Substitutions in a minibinder against a DUF1330 domain protein

An arginine stood out on a loop of the target, a DUF1330 domain-containing protein from Hyphobacterium sp., where it paired with an aspartate of an 86-residue helical minibinder. All structures here, and all verdicts on binding, were computed rather than measured.

Target sequence: MINRNSIFGAILPVALMGACADAQTNHEAGAGHDHPHYLVAAISVSDFDIYMSDYASIAIPTILEAGGEILVASRTGVSLEQAARTNWTVVVRFPSEAAANQWYHSSAYQAVIPVRQSVTDQAATALIFAPHFQPPTAE

Starting binder sequence: NKKEKKKKIKEELKELRESFLRHYELKVKHIQQLLDELKKKADSGDEEEKKKLRQELLDAIELFLQFMKFYFKKFKKLLKEYKKAQ

Predicted structure:
């Protein structure tokens, strides 16, 4: 049987090689003039199969359409100080506060909130918007 | 006009490609880190930790496939629109 690690090597590069060649000439380090804005979420999921199939499959495209970048999505986060009641950790970076708010209040995202709430414990769940840390300049 | 629309589609393709490469890099790096962690813990007796890492790897692969599906759909749509604007 084929080694599972060699399957990763075969799947990822072939379809993207031509596209990546052109993209290398256009790759730029971040150049945003707006301050990034973050969704930070600690979620208590009661049914991951429904959460992933019925909520996340719809929510992820809405996040990406809004310019969001999913930095963390994990069920293996570690509680450092108190017993965790959450089992799903999400961090999304949006290009601006406006983009984050427009995403959250979009009709597309609002439509799937009831599905998320049906399989999460709201008393143990936090979804928080926070600004990018900008240290004060020495002036 | 067709020339202006074609230019707009080229700009959208450039931005989509840049967004794709950032997400691709992050997701591949995350999967590589999980594989490295599994290698480090291969001989450990902590079967619960290894089980959690394997589950996180499966989740990361599933999320990566969802991302690829989104970007391929968007690329295909924009390339079709570009072709029509010629």
């Amino acid at each position: 049987m084929i080694n599972r690690n060699s399957i990763f090597g075969a799947i990822l590069p072939v379809a993207l090689m031509g596209a990546c060649a052109d993209a290398q000439t256009n790759h730029e380090a971040g150049a945003g003039h707006d301050h990034p804005h973050y969704l930070v979420a600690a979620i208590s999921v009661s049914d991951f199969d429904i959460y992933m199939s019925d909520y996340a499959s719809i929510a992820i495209p809405t996040i990406l359409e809004a310019g969001g970048e999913i930095l963390v999505a994990s069920r293996t986060g570690v509680s450092l100080e108190q017993a965790a009641r959450t089992n799903w950790t999400v961090v999304v970076r949006f290009p601006s506060e406006a983009a984050a708010n427009q995403w959250y209040h979009s009709s597309a995202y609002q439509a799937v909130i009831p599905v998320r709430q049906s399989v999460t414990d709201q008393a143990a769940t936090a979804l928080i918007f926070a600004p990018h840390f900008q240290p004060p300049t020495a002036e | 006009n067709k020339k202006e629309k074609k230019k707009k589609i080229k700009e959208e393709l450039k931005e989509l490609r840049e967004s794709f490469l950032r997400h691709y890099e992050l997701k591949v790096k995350h999967i590589q880190q999980l594989l490295d962690e599994l290698k480090k813990k291969a001989d450990s007796g902590d079967e619960e930790e290894k089980k959690k890492l394997r589950q996180e790897l499966l989740d990361a692969i599933e999320l990566f496939l969802q991302f690829m599906k989104f970007y391929f759909k968007k690329f295909k749509k924009l390339l079709k629109e570009y072709k029509k604007a010629q």

That arginine was R75, and its partner was D59 in the binder's second helix. The same helix ran across a helical stretch of the target bearing S57, I60, P61, L64 and E65. The binder's first helix met the target strand at E69 and I70 and also reached the target's N-terminal region.

1. In the F20->I variant, predicted recognition of the target was poorer. F20, in the binder's first helix, had rested against target L16, and with isoleucine the binder could not be placed reliably. The shorter, branched side chain may have been a poor stand-in for the ring. The starting design remained the running best.

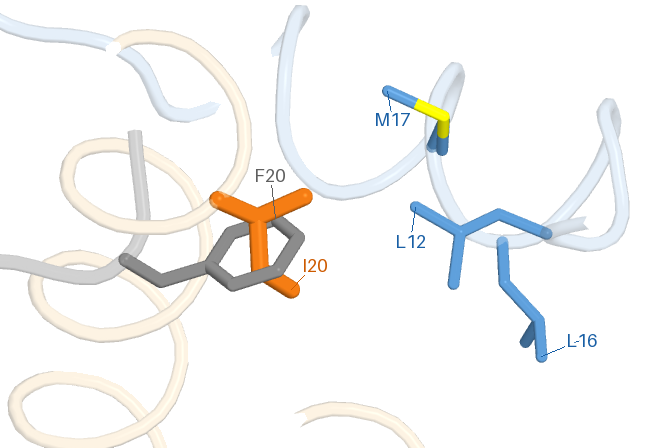
F20->I near target L12, L16 and M17, with the old side chain in gray, the new one in orange and target residues in blue. Here and below, any dashes link polar atoms that lie close in one sampled model; the description keeps to bonds found in a majority of the models.

2. I'd call E56->R a heavy loser for predicted binding. In the second helix, E56 had hydrogen-bonded to target S74 and T76, whereas the arginine variant gave no trustworthy complex. A carboxylate readily accepts hydrogen bonds, and a longer, positive donor probably could not take its place. E56 stayed.

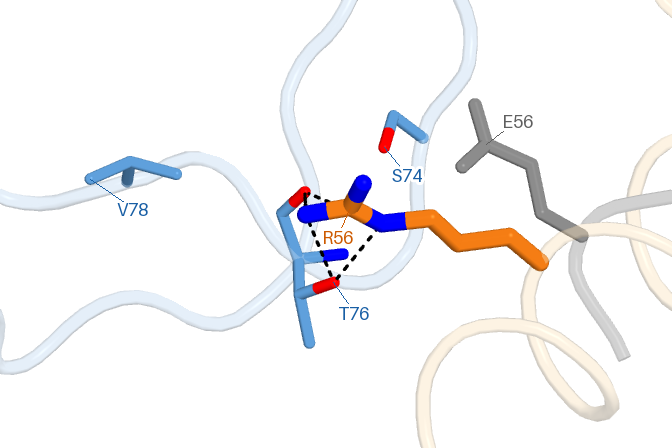
E56->R beside target S74, T76 and V78.

3. With K74->H, recognition of the target was expected to deteriorate. K74 in the second helix had formed a salt bridge with target E65, and the variant's placement was uncertain. Histidine is shorter and mostly uncharged at neutral pH, so it presumably could not sustain the pair. The lysine was retained.

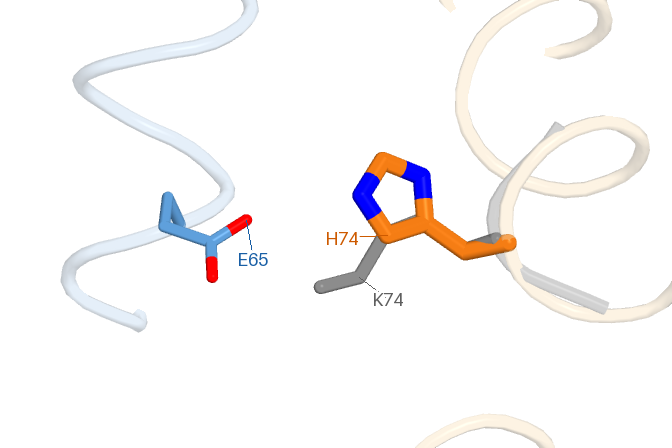
K74->H near target E65, with the variant laid onto the earlier design's pose.

4. As a result of H23->Q, computed affinity decreased sharply. From the first helix, H23 had lain against target L64 and E69 and hydrogen-bonded to the backbone of G68. No dependable arrangement emerged with glutamine, suggesting that the starting design relied on those contacts to seat itself. The substitution was set aside.

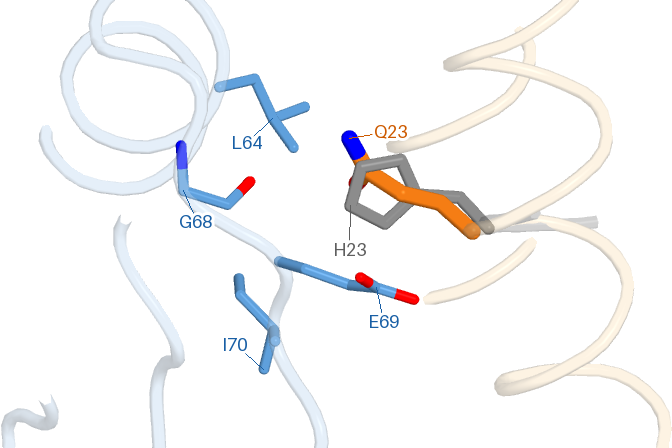
H23->Q among target L64, G68, E69 and I70, with the variant laid onto the earlier design's pose.

5. In the K14->Y variant, modelled recognition was essentially intact. The first-helix lysine had touched target N26; the tyrosine touched neighbouring H27 instead as the binder shifted. One contact seemed to have been traded for another of similar worth, and the running best did not change.

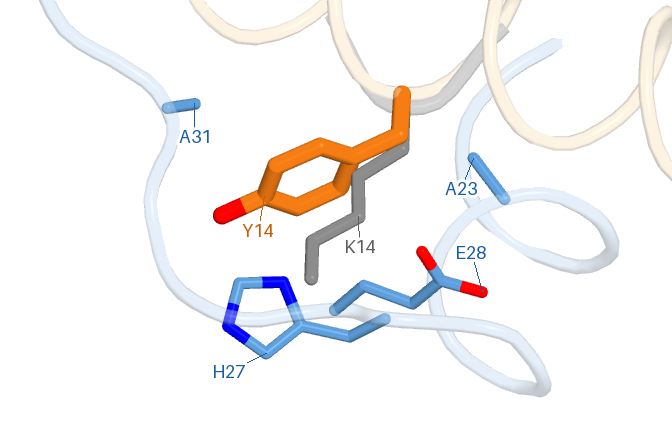
K14->Y near target A23, H27, E28 and A31, with the old binder laid onto the new pose.

6. I'd call L26->H a loser by a wide margin for predicted binding. L26 in the first helix had only grazed target L71, yet the histidine variant had no credible placement. So faint a contact did not explain so large a loss. The starting design was kept.

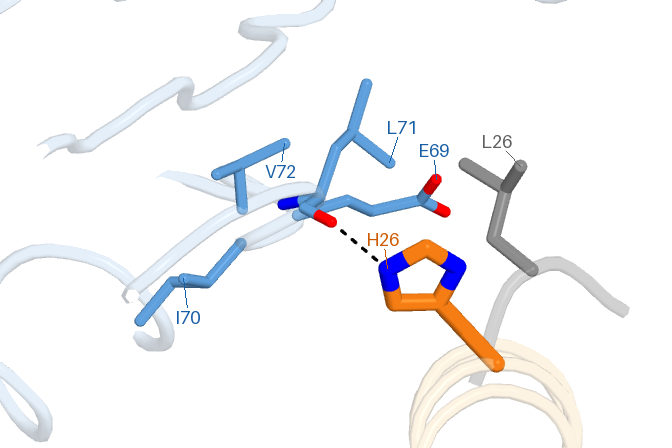
L26->H alongside target E69, I70, L71 and V72.

7. With Q66->I, recognition was predicted to improve greatly. Glutamine at this second-helix position had leaned on target S57, while isoleucine reached both S57 and I60, probably a better match for that largely nonpolar patch. As the binder shifted, its H23 hydrogen-bonded to the target's I70 backbone, its E62 met target M52, and its Y71 met target L64. Binder F20 left target L16, and binder K27 gave up its own bond to the I70 backbone. This variant became the running best.

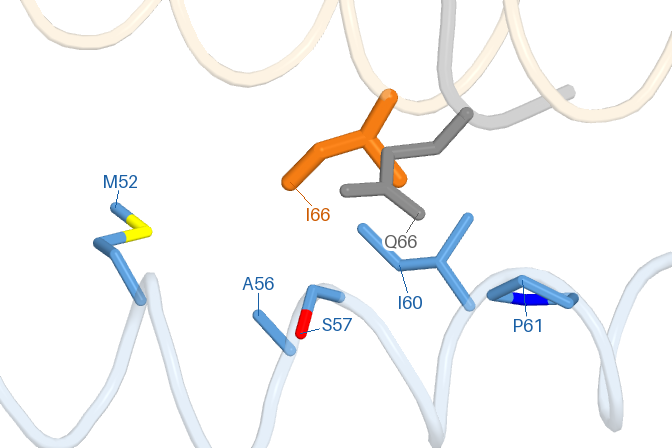
Q66->I among target M52, A56, S57, I60 and P61.

8. After L79->E, computed affinity held. The leucine, late in the second helix, had no regular partner, while the glutamate lay against target L16. Binder L13 and R17 also gained contacts with target C20 and M17, respectively. Extra contact with the N-terminal region apparently added little, and the substitution was not carried forward.

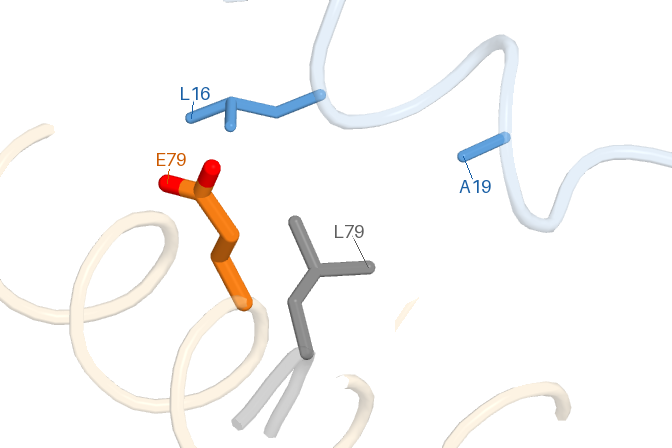
L79->E near target L16 and A19.

9. In the F70->T variant, predicted recognition was much poorer. The ring of F70 had spread from the second helix over target P61, L64 and E65, and with threonine no reliable complex was found. A small polar side chain likely left too much of that surface uncovered. F70 stayed.

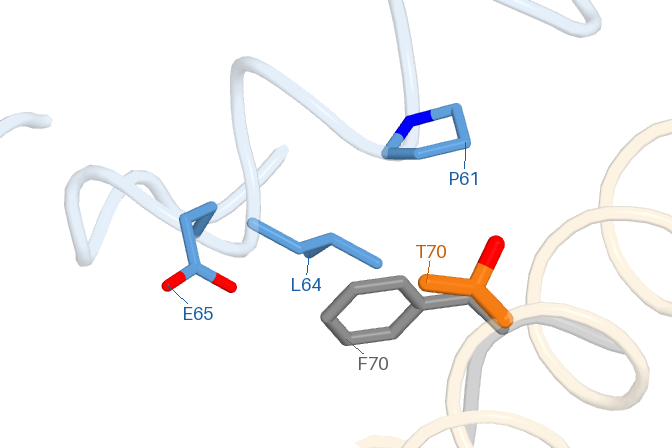
F70->T facing target P61, L64 and E65.

10. I'd call R17->N neutral for modelled binding. The first-helix arginine had rested on target C20, whereas asparagine found no lasting partner. The binder shifted and its E56 lost the hydrogen bond to target T76, so neither contact appeared indispensable in this setting. The running best stood.

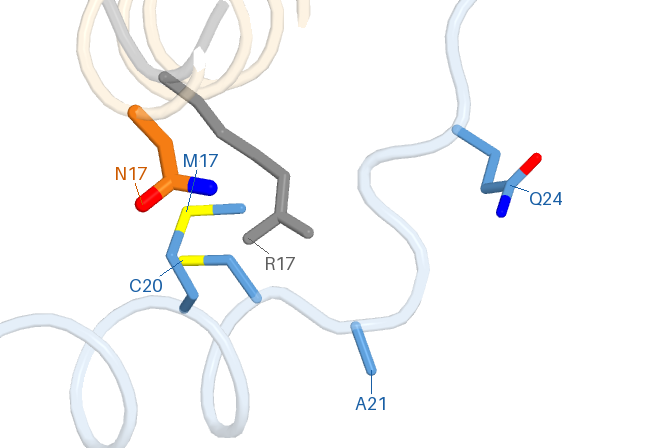
R17->N near target M17, C20, A21 and Q24.

11. With Y24->K, recognition was expected to continue about unaltered. Neither residue at this first-helix position engaged the target consistently, which fitted the result, although the binder did adopt a different pose. The tyrosine was kept.

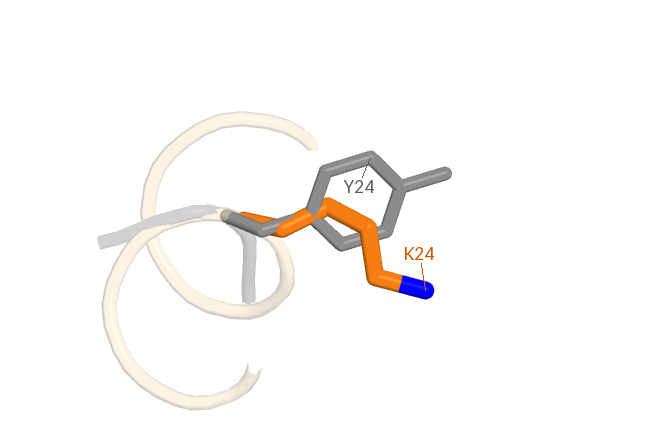
Y24->K with the old binder laid onto the new pose and no target residue close enough to be drawn.

12. Following Q32->E, predicted affinity held. Q32 in the first helix had made no persistent contact, and the glutamate merely brushed target R4 in a shifted pose. The opposite charges formed no salt bridge, which may be why nothing was gained. The substitution was not adopted.

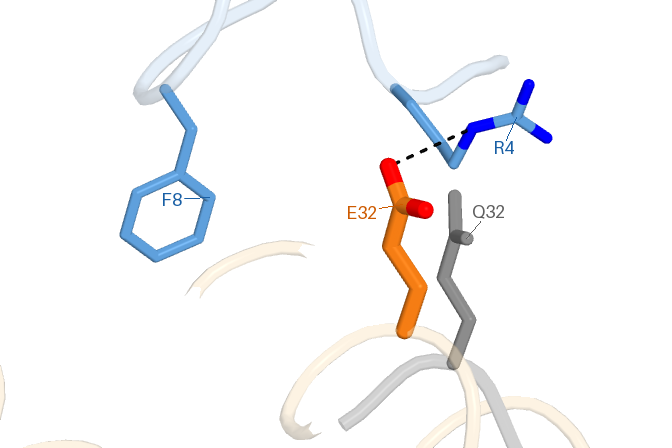
Q32->E near target R4 and F8.

13. In the L26->R variant, computed recognition was better. In the running best, the leucine had only skimmed target E69 and I70. With some movement of the binder, arginine formed a salt bridge with E69 and lay against target L71. Its long aliphatic stem and charged tip plausibly suited this mixed acidic and nonpolar strand in a way the shorter, mostly neutral histidine had not. The variant, carrying both I66 and R26, became the running best.

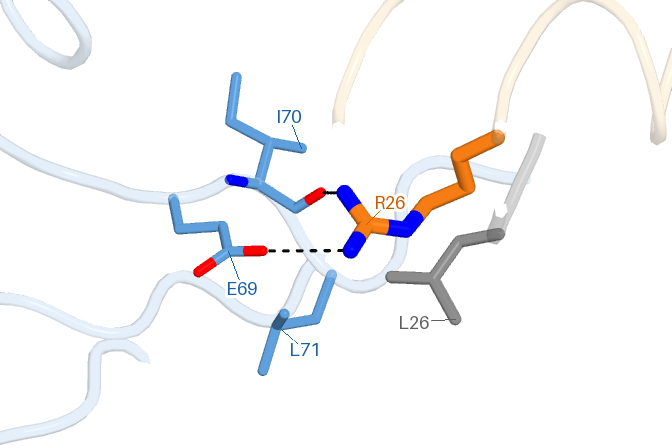
L26->R alongside target E69, I70 and L71.

14. I'd call Q55->D neutral for predicted binding. Both side chains at this second-helix position rested against target R75, and the aspartate made no salt bridge despite its charge. The binder shifted, with its D59 replacing its L63 against target M52, apparently an even exchange. Q55 was retained.

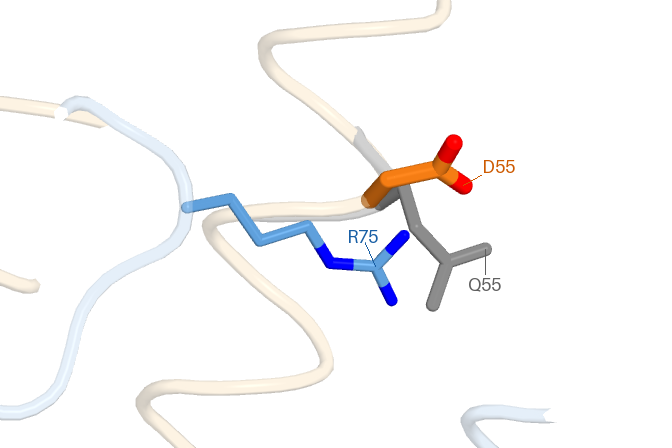
Q55->D beside target R75, with the old binder laid onto the new pose.

15. With R26->I, recognition was predicted to deteriorate. Isoleucine kept neither the salt bridge to target E69 nor the contact with L71. In the shifted pose binder I66 reached target P61, but binder H23 lost its bond to the I70 backbone and binder Y71 left target L64. This supported the inference that reach and charge mattered at position 26, and the arginine stayed.

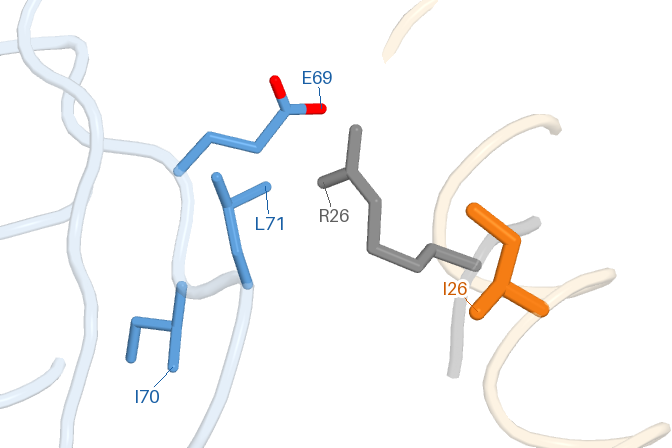
R26->I alongside target E69, I70 and L71.

16. After F75->A, modelled affinity held. The second-helix phenylalanine had no stable target contact, and alanine came only marginally within reach of target L12 and L16. The binder moved so that its own L16 and R17 both met the target's L16. The ring seemed dispensable, but removing it brought no advantage and the running best stood.

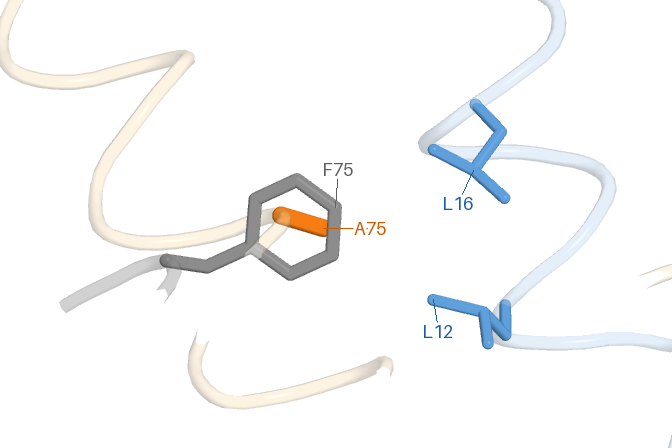
F75->A near target L12 and L16.

17. In the I66->M variant, predicted recognition was intact. Isoleucine had covered target S57 and I60, while methionine, with the binder somewhat displaced, covered M52, A56 and S57. A flexible nonpolar chain apparently found comparable packing on another part of the patch. Isoleucine was kept.

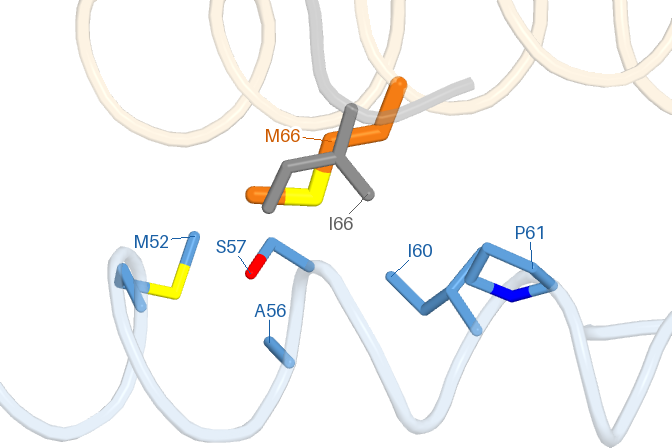
I66->M among target M52, A56, S57, I60 and P61.

18. I'd call I66->W a severe loser for computed binding. Where isoleucine had sat against target S57 and I60, tryptophan left the binder without a convincing placement. Since isoleucine and methionine had both been accommodated, the rigid indole was probably too bulky for the space. The running best was unchanged.

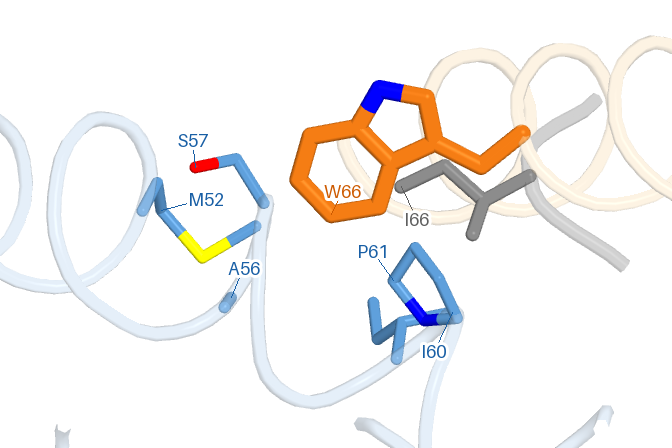
I66->W among target M52, A56, S57, I60 and P61.

19. With H23->Q, now made alongside I66 and R26, recognition was expected to improve. Histidine had contacted target L64 and E69 and bonded to the I70 backbone; glutamine kept only the E69 contact. The binder shifted, bringing its I66 onto target P61, while its D59, L63 and F67 stopped packing against target R75, W88 and I60, respectively. These contacts did not readily explain the gain. The same substitution had been very costly in the starting design, so I66, R26 or both may have relieved the histidine of an anchoring role. The glutamine was carried forward.

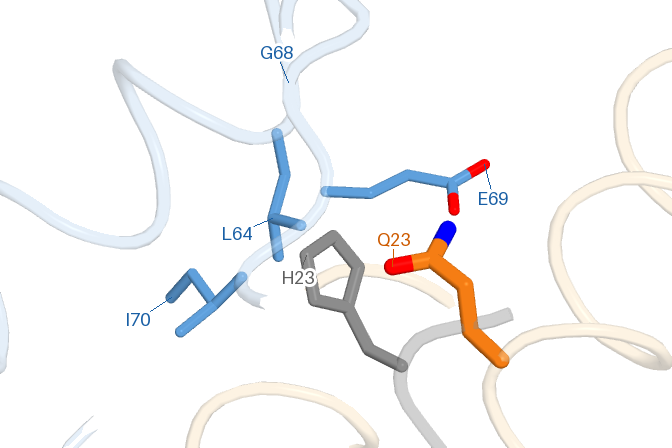
H23->Q among target L64, G68, E69 and I70.

The best design overall combined Q66->I, L26->R and H23->Q. It was predicted to bind far better than the start, and its interface was modelled with confidence.

Final binder sequence: NKKEKKKKIKEELKELRESFLRQYERKVKHIQQLLDELKKKADSGDEEEKKKLRQELLDAIELFLIFMKFYFKKFKKLLKEYKKAQ

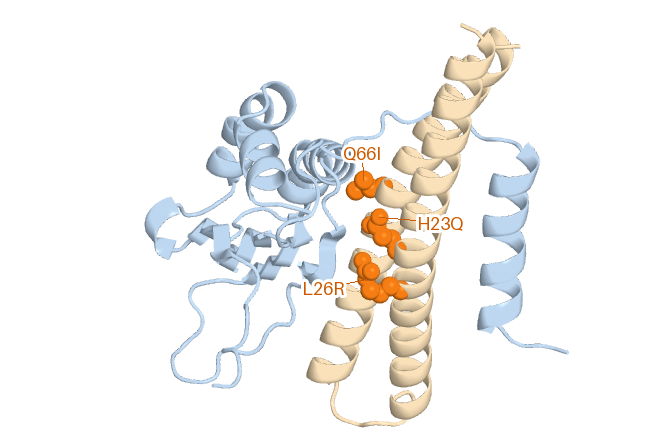
The whole final complex, with the target in pale blue, the binder in pale orange and the side chains that differ from the start as orange spheres.

For this target, the predictions favored nonpolar cover over the helical patch of S57, I60, P61 and L64. Binder position 66 did best with a medium-sized hydrophobic side chain, isoleucine or methionine, and much worse with glutamine or tryptophan. Position 70 favored the broad phenylalanine ring over threonine. In the final complex, binder F67 on target L64, and binder E62 and L63 on target M52, extended this surface, though none of them was varied.

Around that patch, the predictions favored matched polar partners: binder R26 with target E69, binder K74 with target E65, and binder E56 with target T76. Salt bridges from binder D59 to target R75 and from binder R22 to E69 were present but untested, and R22 also lay near the like charge of target R93. Every running best hydrogen-bonded to the target's I70 backbone, first through K27, then H23 and finally R26. Glutamine at binder position 23 was favored only in the design that already had I66 and R26, so a rejected substitution can deserve another try once its surroundings change.

The predictions argued against reversing the charge at binder position 56, placing histidine at 26 or 74, or trading R26 for isoleucine. New contacts with the target's N-terminal region brought no computed gain, although F20->I was costly there in the starting design. Acidic residues placed near target arginines without forming salt bridges also added nothing. The favored binder had well-sized hydrophobic side chains on the helical patch, flanked by charged ones long enough to reach their partners.